Tuning a minibinder against a bacterial GYD domain-containing protein

Our target is a bacterial GYD domain-containing protein: MIFHITSQHDYESCEGTQEQRGEDVRPRSERQQWVEGNDKVKVIGAYGYQTQHRYYAIVEADDYADVQALFSAAGHIRAGEVEVVPVNDAIAKRKEFGEWGKYPV

We start from this minibinder: GRRVITRRLEIDADDDDASLEAFFEDFLELYRRIARDNGVDVNDDNGGWSIRFKRKDGKFSAELTLVRVDDDDDDQ

Predicted complex (target, then binder):
């Protein structure tokens, strides 16, 4: 099952901001490890609009609980606002039904 | 008909890690129960549900929204 995640960090709660103020936070490399996924969550895509502290992900997992665990451990859920929605793969469905490339340009 | 069901849990944003772990477990239980009780298949990729976490005004919240279209029920 595929999920779409939008993550908007609040400026004051973002670990990158806390690090710039000299606060004791996790190393940046560790904070970014979530993009590799884990044995329960496959990260299909991970994208950042870094100037606005906004991140987007497409992930595959069997259970929403595993998605929540990944983004909680990554610090995203505490950093501001996170939305999770189930989505379908419209390209894969169009190919599965034999509709890809069916109509002239 | 369309039905919209919203359920929210809140906790103080400054609570310790153990309280936050319990909060996430409570939210997962609520998510599963509310979906089941309303006949929502949480494995349907055409959805009808969303989850939103927010940190605002010293609170941390988790919100489930269910949207169902059902021809047998009144519109909501």
């Amino acid at each position: 099952m595929i999920f779409h995640i939008t993550s908007q960090h609040d400026y004051e709660s973002c670990e990158g901001t806390q690090e710039q103020r000299g606060e004791d936070v996790r190393p940046r490399s560790e904070r970014q490890q979530w993009v590799e996924g884990n044995d329960k969550v496959k990260v299909i895509g991970a994208y950042g609009y870094q100037t606005q502290h906004r991140y987007y992900a497409i992930v595959e997992a069997d259970d929403y609980a595993d998605v929540q665990a990944l983004f909680s451990a990554a610090g995203h859920i505490r950093a501001g606002e996170v939305e999770v929605v189930p989505v379908n793969d419209a390209i894969a469905k169009r190919k599965e039904f034999g509709e890809w490339g069916k109509y002239p340009v | 008909g369309r039905r919209v069901i919203t359920r929210r849990l809140e906790i103080d944003a400054d609570d310790d890690d153990a309280s936050l772990e319990a909060f996430f477990e409570d939210f997962l239980e609520l998510y599963r129960r509310i979906a089941r009780d309303n006949g929502v298949d949480v494995n349907d990729d055409n959805g009808g549900w969303s989850i939103r976490f927010k940190r605002k005004d010293g609170k941390f919240s988790a919100e489930l929204t269910l949207v169902r279209v059902d021809d047998d029920d009144d519109d909501q």

Every structure and every change in binding that follows comes from prediction, with nothing measured at the bench.

We begin by changing the binder from Y to R at position 31, F to Q at 53 and K to Q at 54. Predicted binding is far weaker than for the starting design, our reference. Positions 31 and 54 keep their partners, the target's Y64 and E81. On the binder's second strand, F53 lies against target Q68, I77 and V82; glutamine keeps I77 and the backbone hydrogen bond to V82, but trades the other packing for a hydrogen bond to Y64. A polar group may be a poor exchange for that nonpolar surface.

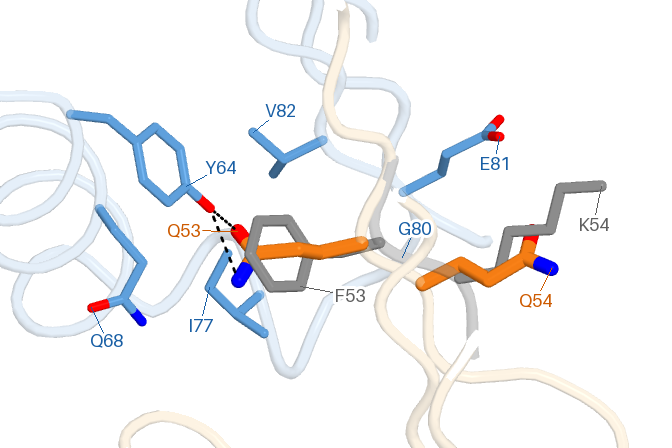
F to Q at position 53 and K to Q at 54 near target Y64, I77, E81 and V82, with old side chains gray, new ones orange and target residues blue. Throughout, dashed lines are the polar contacts of just the one model drawn; a bond that most other predictions lack is treated as absent in the text.

Next come D to H at position 17, L to Y at 28 and F to K at 53. The predicted effect is strongly negative. In the binder's first helix, H17 gives up a salt bridge to target R78, while Y28 reaches D63 but leaves Q68. K53 hydrogen-bonds to target Y64 and stops packing against V82. Placing a charge beside the greasy I77 is plausibly costly.

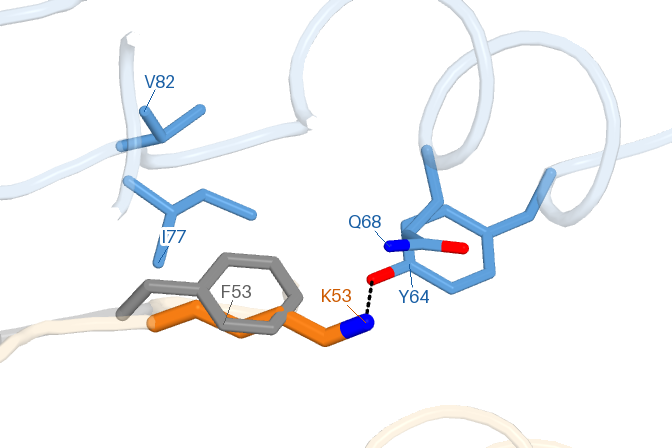
F to K at position 53, with target Y64, Q68, I77 and V82.

This mutant has L to M at position 28, N to I at 46 and I to M at 51, and it ranks much worse. M28 loses the target's Y64, and loop residue I46 can only rest against target N88, where asparagine made a hydrogen bond. M51 keeps isoleucine's contacts, although methionine generally favors a strand less than a beta-branched residue does.

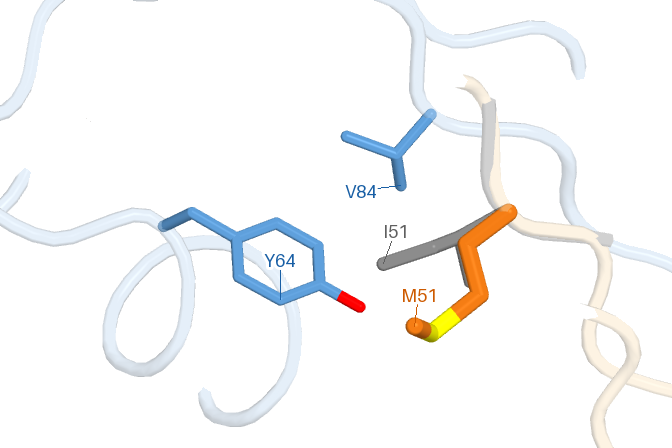
I to M at position 51, beside target Y64 and V84.

Now take L to N at position 28, V to F at 42 and R to S at 55. Predicted binding is weaker. Leucine spans target Y64, A65 and Q68, whereas N28 reaches only Y64, suggesting poorer coverage of that helix. S55 keeps its backbone bond to target G80 but swaps a hydrogen bond to S13 for one to the R78 backbone. Position 42 stays peripheral.

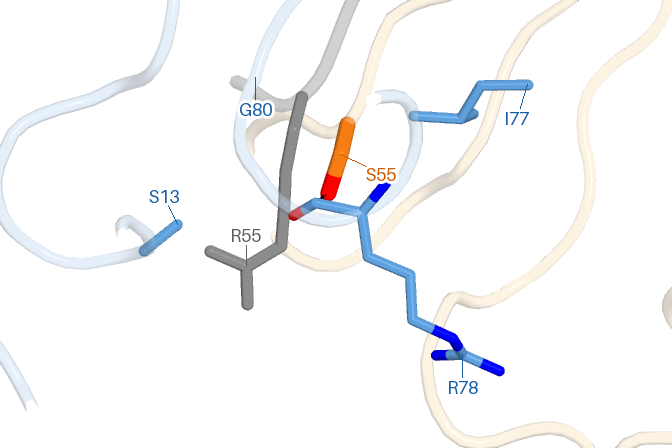
R to S at position 55, among target S13, I77, R78 and G80.

With F to L at position 24, N to Q at 43 and R to G at 52, the prediction is essentially unchanged. Position 24 shifts from target S72 and I77 to Q68, and 43 remains at the margin. Glycine at 52 erases the salt bridges to target E81 and E83, so these seem dispensable, unless another substitution compensates.

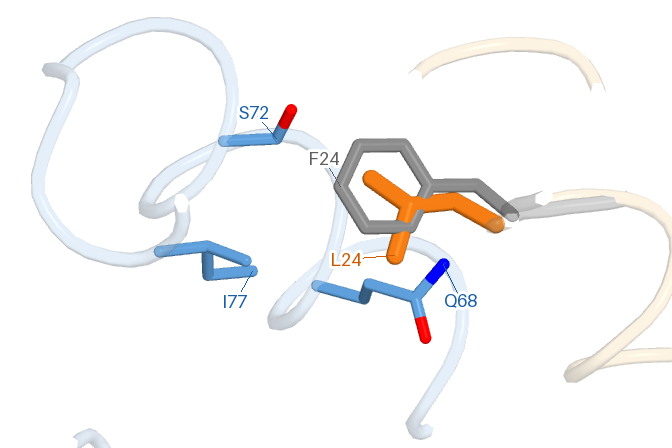
F to L at position 24, with target Q68, S72 and I77.

Combining D to I at position 17, L to D at 20 and F to A at 53 is predicted to diminish binding. The salt bridge to target R78 simply moves from binder position 17 to 20. A53 still touches target I77 but no longer packs against Q68 or V82, probably leaving the site underfilled.

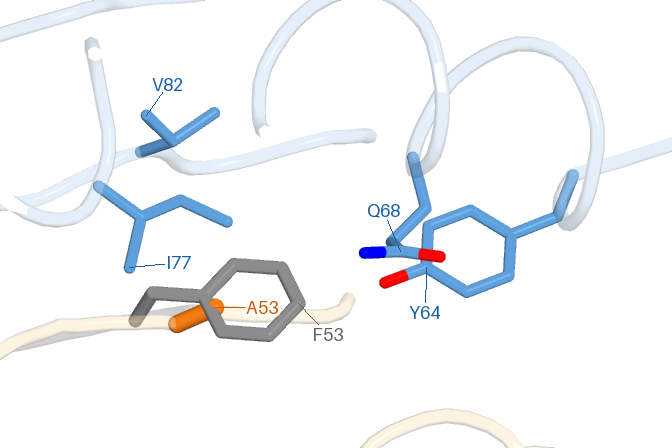
F to A at position 53, facing target Y64, Q68, I77 and V82.

Here we have R to Y at position 52, F to Y at 53 and R to K at 55. This ranks far worse. Y52 replaces its salt bridges with a hydrogen bond to target E81, and K55 loses S13. Y53 keeps phenylalanine's contacts and adds target Y64, while binder L28 slips off Q68. The hydroxyl may be awkward to accommodate, but the contacts hardly explain so large a drop.

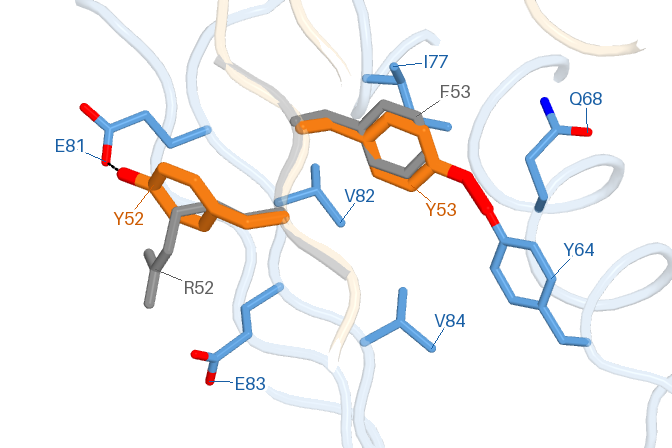
R to Y at position 52 and F to Y at 53, with target Y64, I77, E81 and E83.

For D to S at position 17, F to M at 27 and D to I at 44, the predicted effect is neutral. S17 loses the salt bridge to target R78, another ion pair that appears optional. Positions 27 and 44 only graze the target before and after.

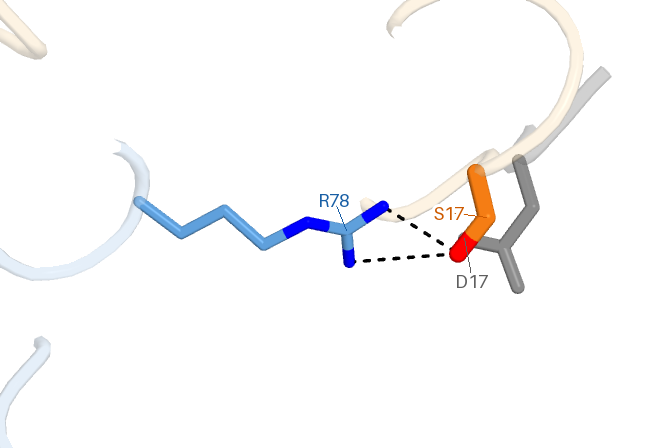
D to S at position 17, near target R78.

What about Y to M at position 31, D to S at 44 and F to G at 53? Predicted binding is much weaker. M31 largely lets go of target Y64, and S44 stays at the edge. G53 retains only its backbone bond to target V82, suggesting that strand pairing needs the support of side-chain packing.

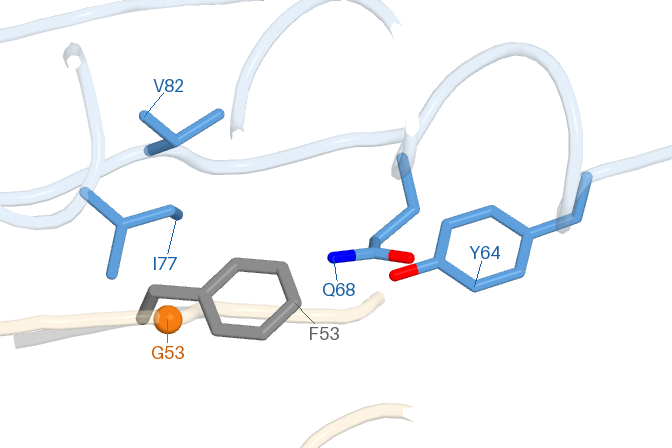
F to G at position 53, opposite target Y64, Q68, I77 and V82.

We turn to L to Q at position 20, D to Y at 44 and F to Y at 60, which together have a negative predicted effect. Q20 gains hydrogen bonds to target R78 and the S72 backbone, and Y44 contributes little contact. On the binder's third strand, Y60 leaves target I77, while F53 loses its packing on V82. The new polar bonds may not repay the loosened packing.

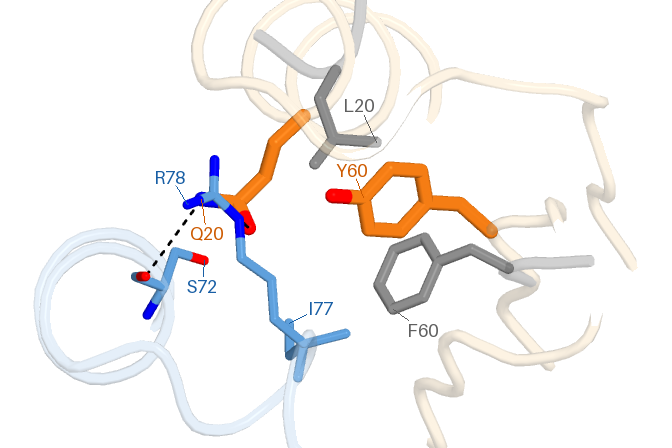
L to Q at position 20 and F to Y at 60, around target S72, I77 and R78.

The next mutant carries F to D at position 24, G to A at 47 and I to V at 51. It is predicted to boost binding. D24 abandons packing against target S72 and I77 for a backbone hydrogen bond with Q68 and a salt bridge to R78, which binder D17 releases. A47 only brushes target P86, and V51 keeps both Y64 and the backbone bond to V84. Valine suits a strand and alanine may stiffen the loop, but we cannot assign the credit. All three substitutions enter the new reference.

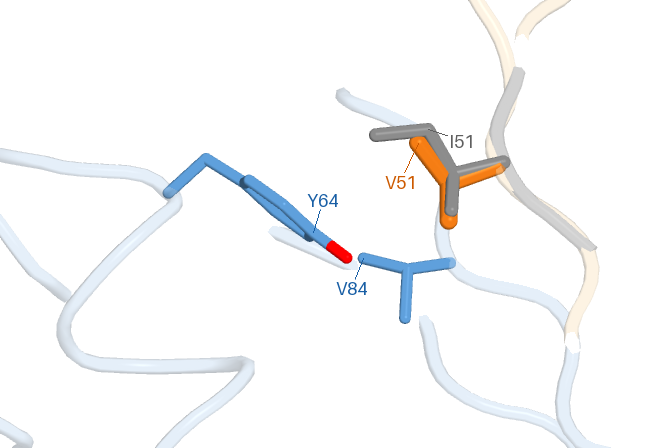
I to V at position 51, beside target Y64 and V84.

On that background, W to Y at position 49, K to R at 54 and F to Y at 60 rank about level. Tryptophan covers target F3, Y64, V84 and P86, while tyrosine keeps only P86, so the larger ring seems unnecessary. R54 drifts from target E81, and Y60 adds I77 to its contact with R78.

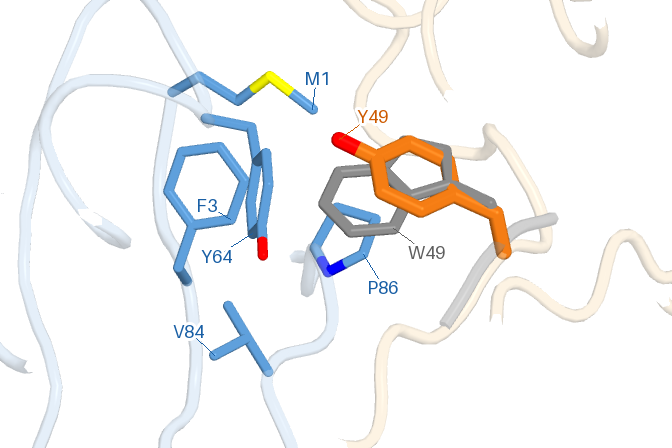
W to Y at position 49, with target F3, Y64, V84 and P86.

Now consider F to Y at position 53, R to L at 55 and F to Y at 60. Predicted binding is weaker. Y53 adds hydrogen bonds to target Y64 and Q68, but binder D24 loses its own bond to Q68. L55 gives up target S13 and leans on R78, while Y60 shifts from R78 to I77. Since the previous mutant tolerates Y60, suspicion falls on positions 53 and 55.

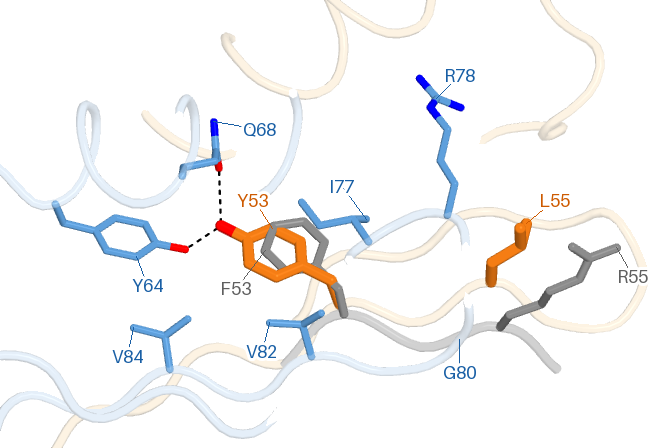
F to Y at position 53 and R to L at 55, with target Y64, Q68, R78 and G80.

Then come G to D at position 48, W to Y at 49 and F to L at 53. The predicted effect is positive. D48 makes no lasting contact, and Y49 again keeps just target P86. L53 preserves the packing against target Q68 and I77 and the backbone bond to V82. Nearby, binder L20 settles onto I77 and R78, and D24 loses its salt bridge but packs against Q68. Leucine may fill the site while letting the binder's helix sit closer, though it is never tested alone. We carry all three substitutions into the reference.

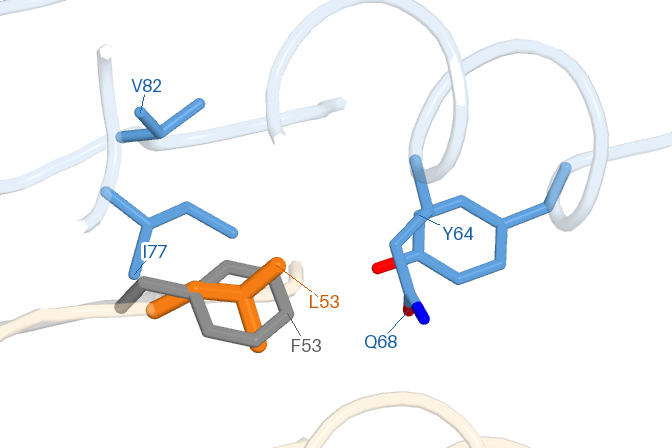
F to L at position 53, among target Y64, Q68, I77 and V82.

Making D to L at position 16, F to N at 27 and F to M at 60 is predicted to diminish binding sharply. L16 trades a backbone hydrogen bond with target R78 for packing. N27 leaves target Y64 to hydrogen-bond with Q68, and M60 withdraws from I77 and R78. Removing both rings probably uncovers nonpolar surface on the target.

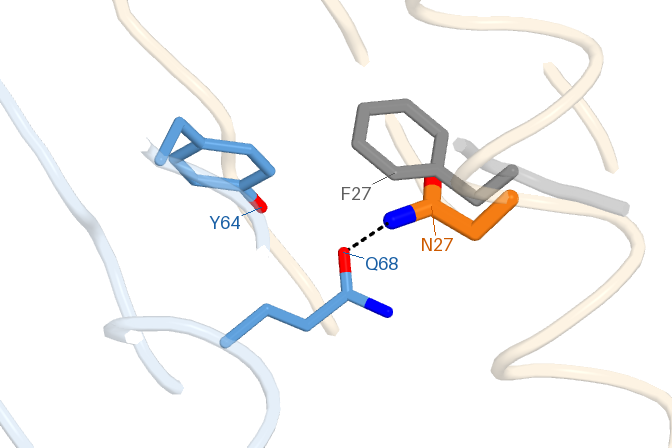
F to N at position 27, near target Y64 and Q68.

With Y to F at position 31, D to P at 45 and S to T at 50, predicted binding holds steady. F31 still lies against target Y64, so the hydroxyl appears unneeded. P45 picks up target M1 and T50 picks up E83 and V85, without evident benefit.

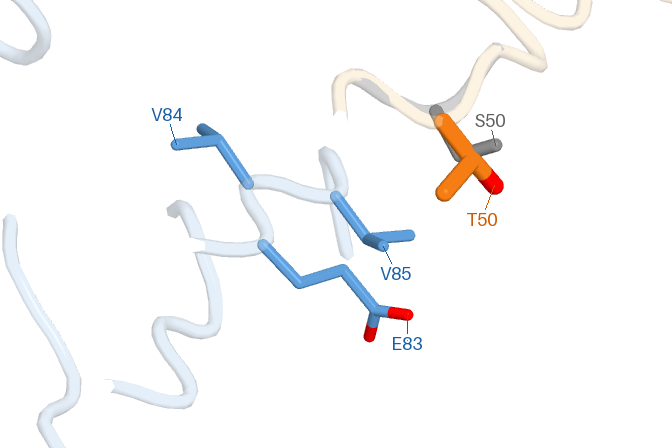
S to T at position 50, alongside target E83, V84 and V85.

The best design is therefore our current reference, carrying D24, A47, D48, Y49, V51 and L53. It ranks better than the start, with a confidently predicted interface, and its sequence is: GRRVITRRLEIDADDDDASLEAFDEDFLELYRRIARDNGVDVNDDNADYSVRLKRKDGKFSAELTLVRVDDDDDDQ

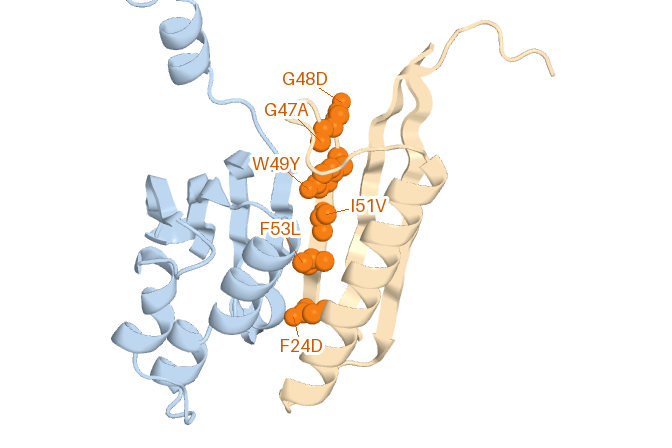
The final complex, with the target pale blue, the binder pale orange and side chains that differ from the start as orange spheres.

So what does this target want? The predictions favor a binder strand whose positions 51, 53 and 55 pair with the target backbone at V84, V82 and G80. They favor a compact, branched side chain at 51 and leucine or phenylalanine at 53, against target Q68 and I77. Around the target's Y64, they favor L28 and aromatic rings at 27 and 31; around I77 and R78, L20 and a ring at 60. Aspartate suits position 24, and tyrosine suffices at 49.

Because substitutions always arrive together, the cautions are inferences. The predictions argue against polar, charged or tiny residues at binder position 53, and every mutant replacing L28 or R55 ranks worse. Salt bridges from positions 17 and 52 look expendable, and extra hydrogen bonds seem a poor reason to give up close nonpolar packing.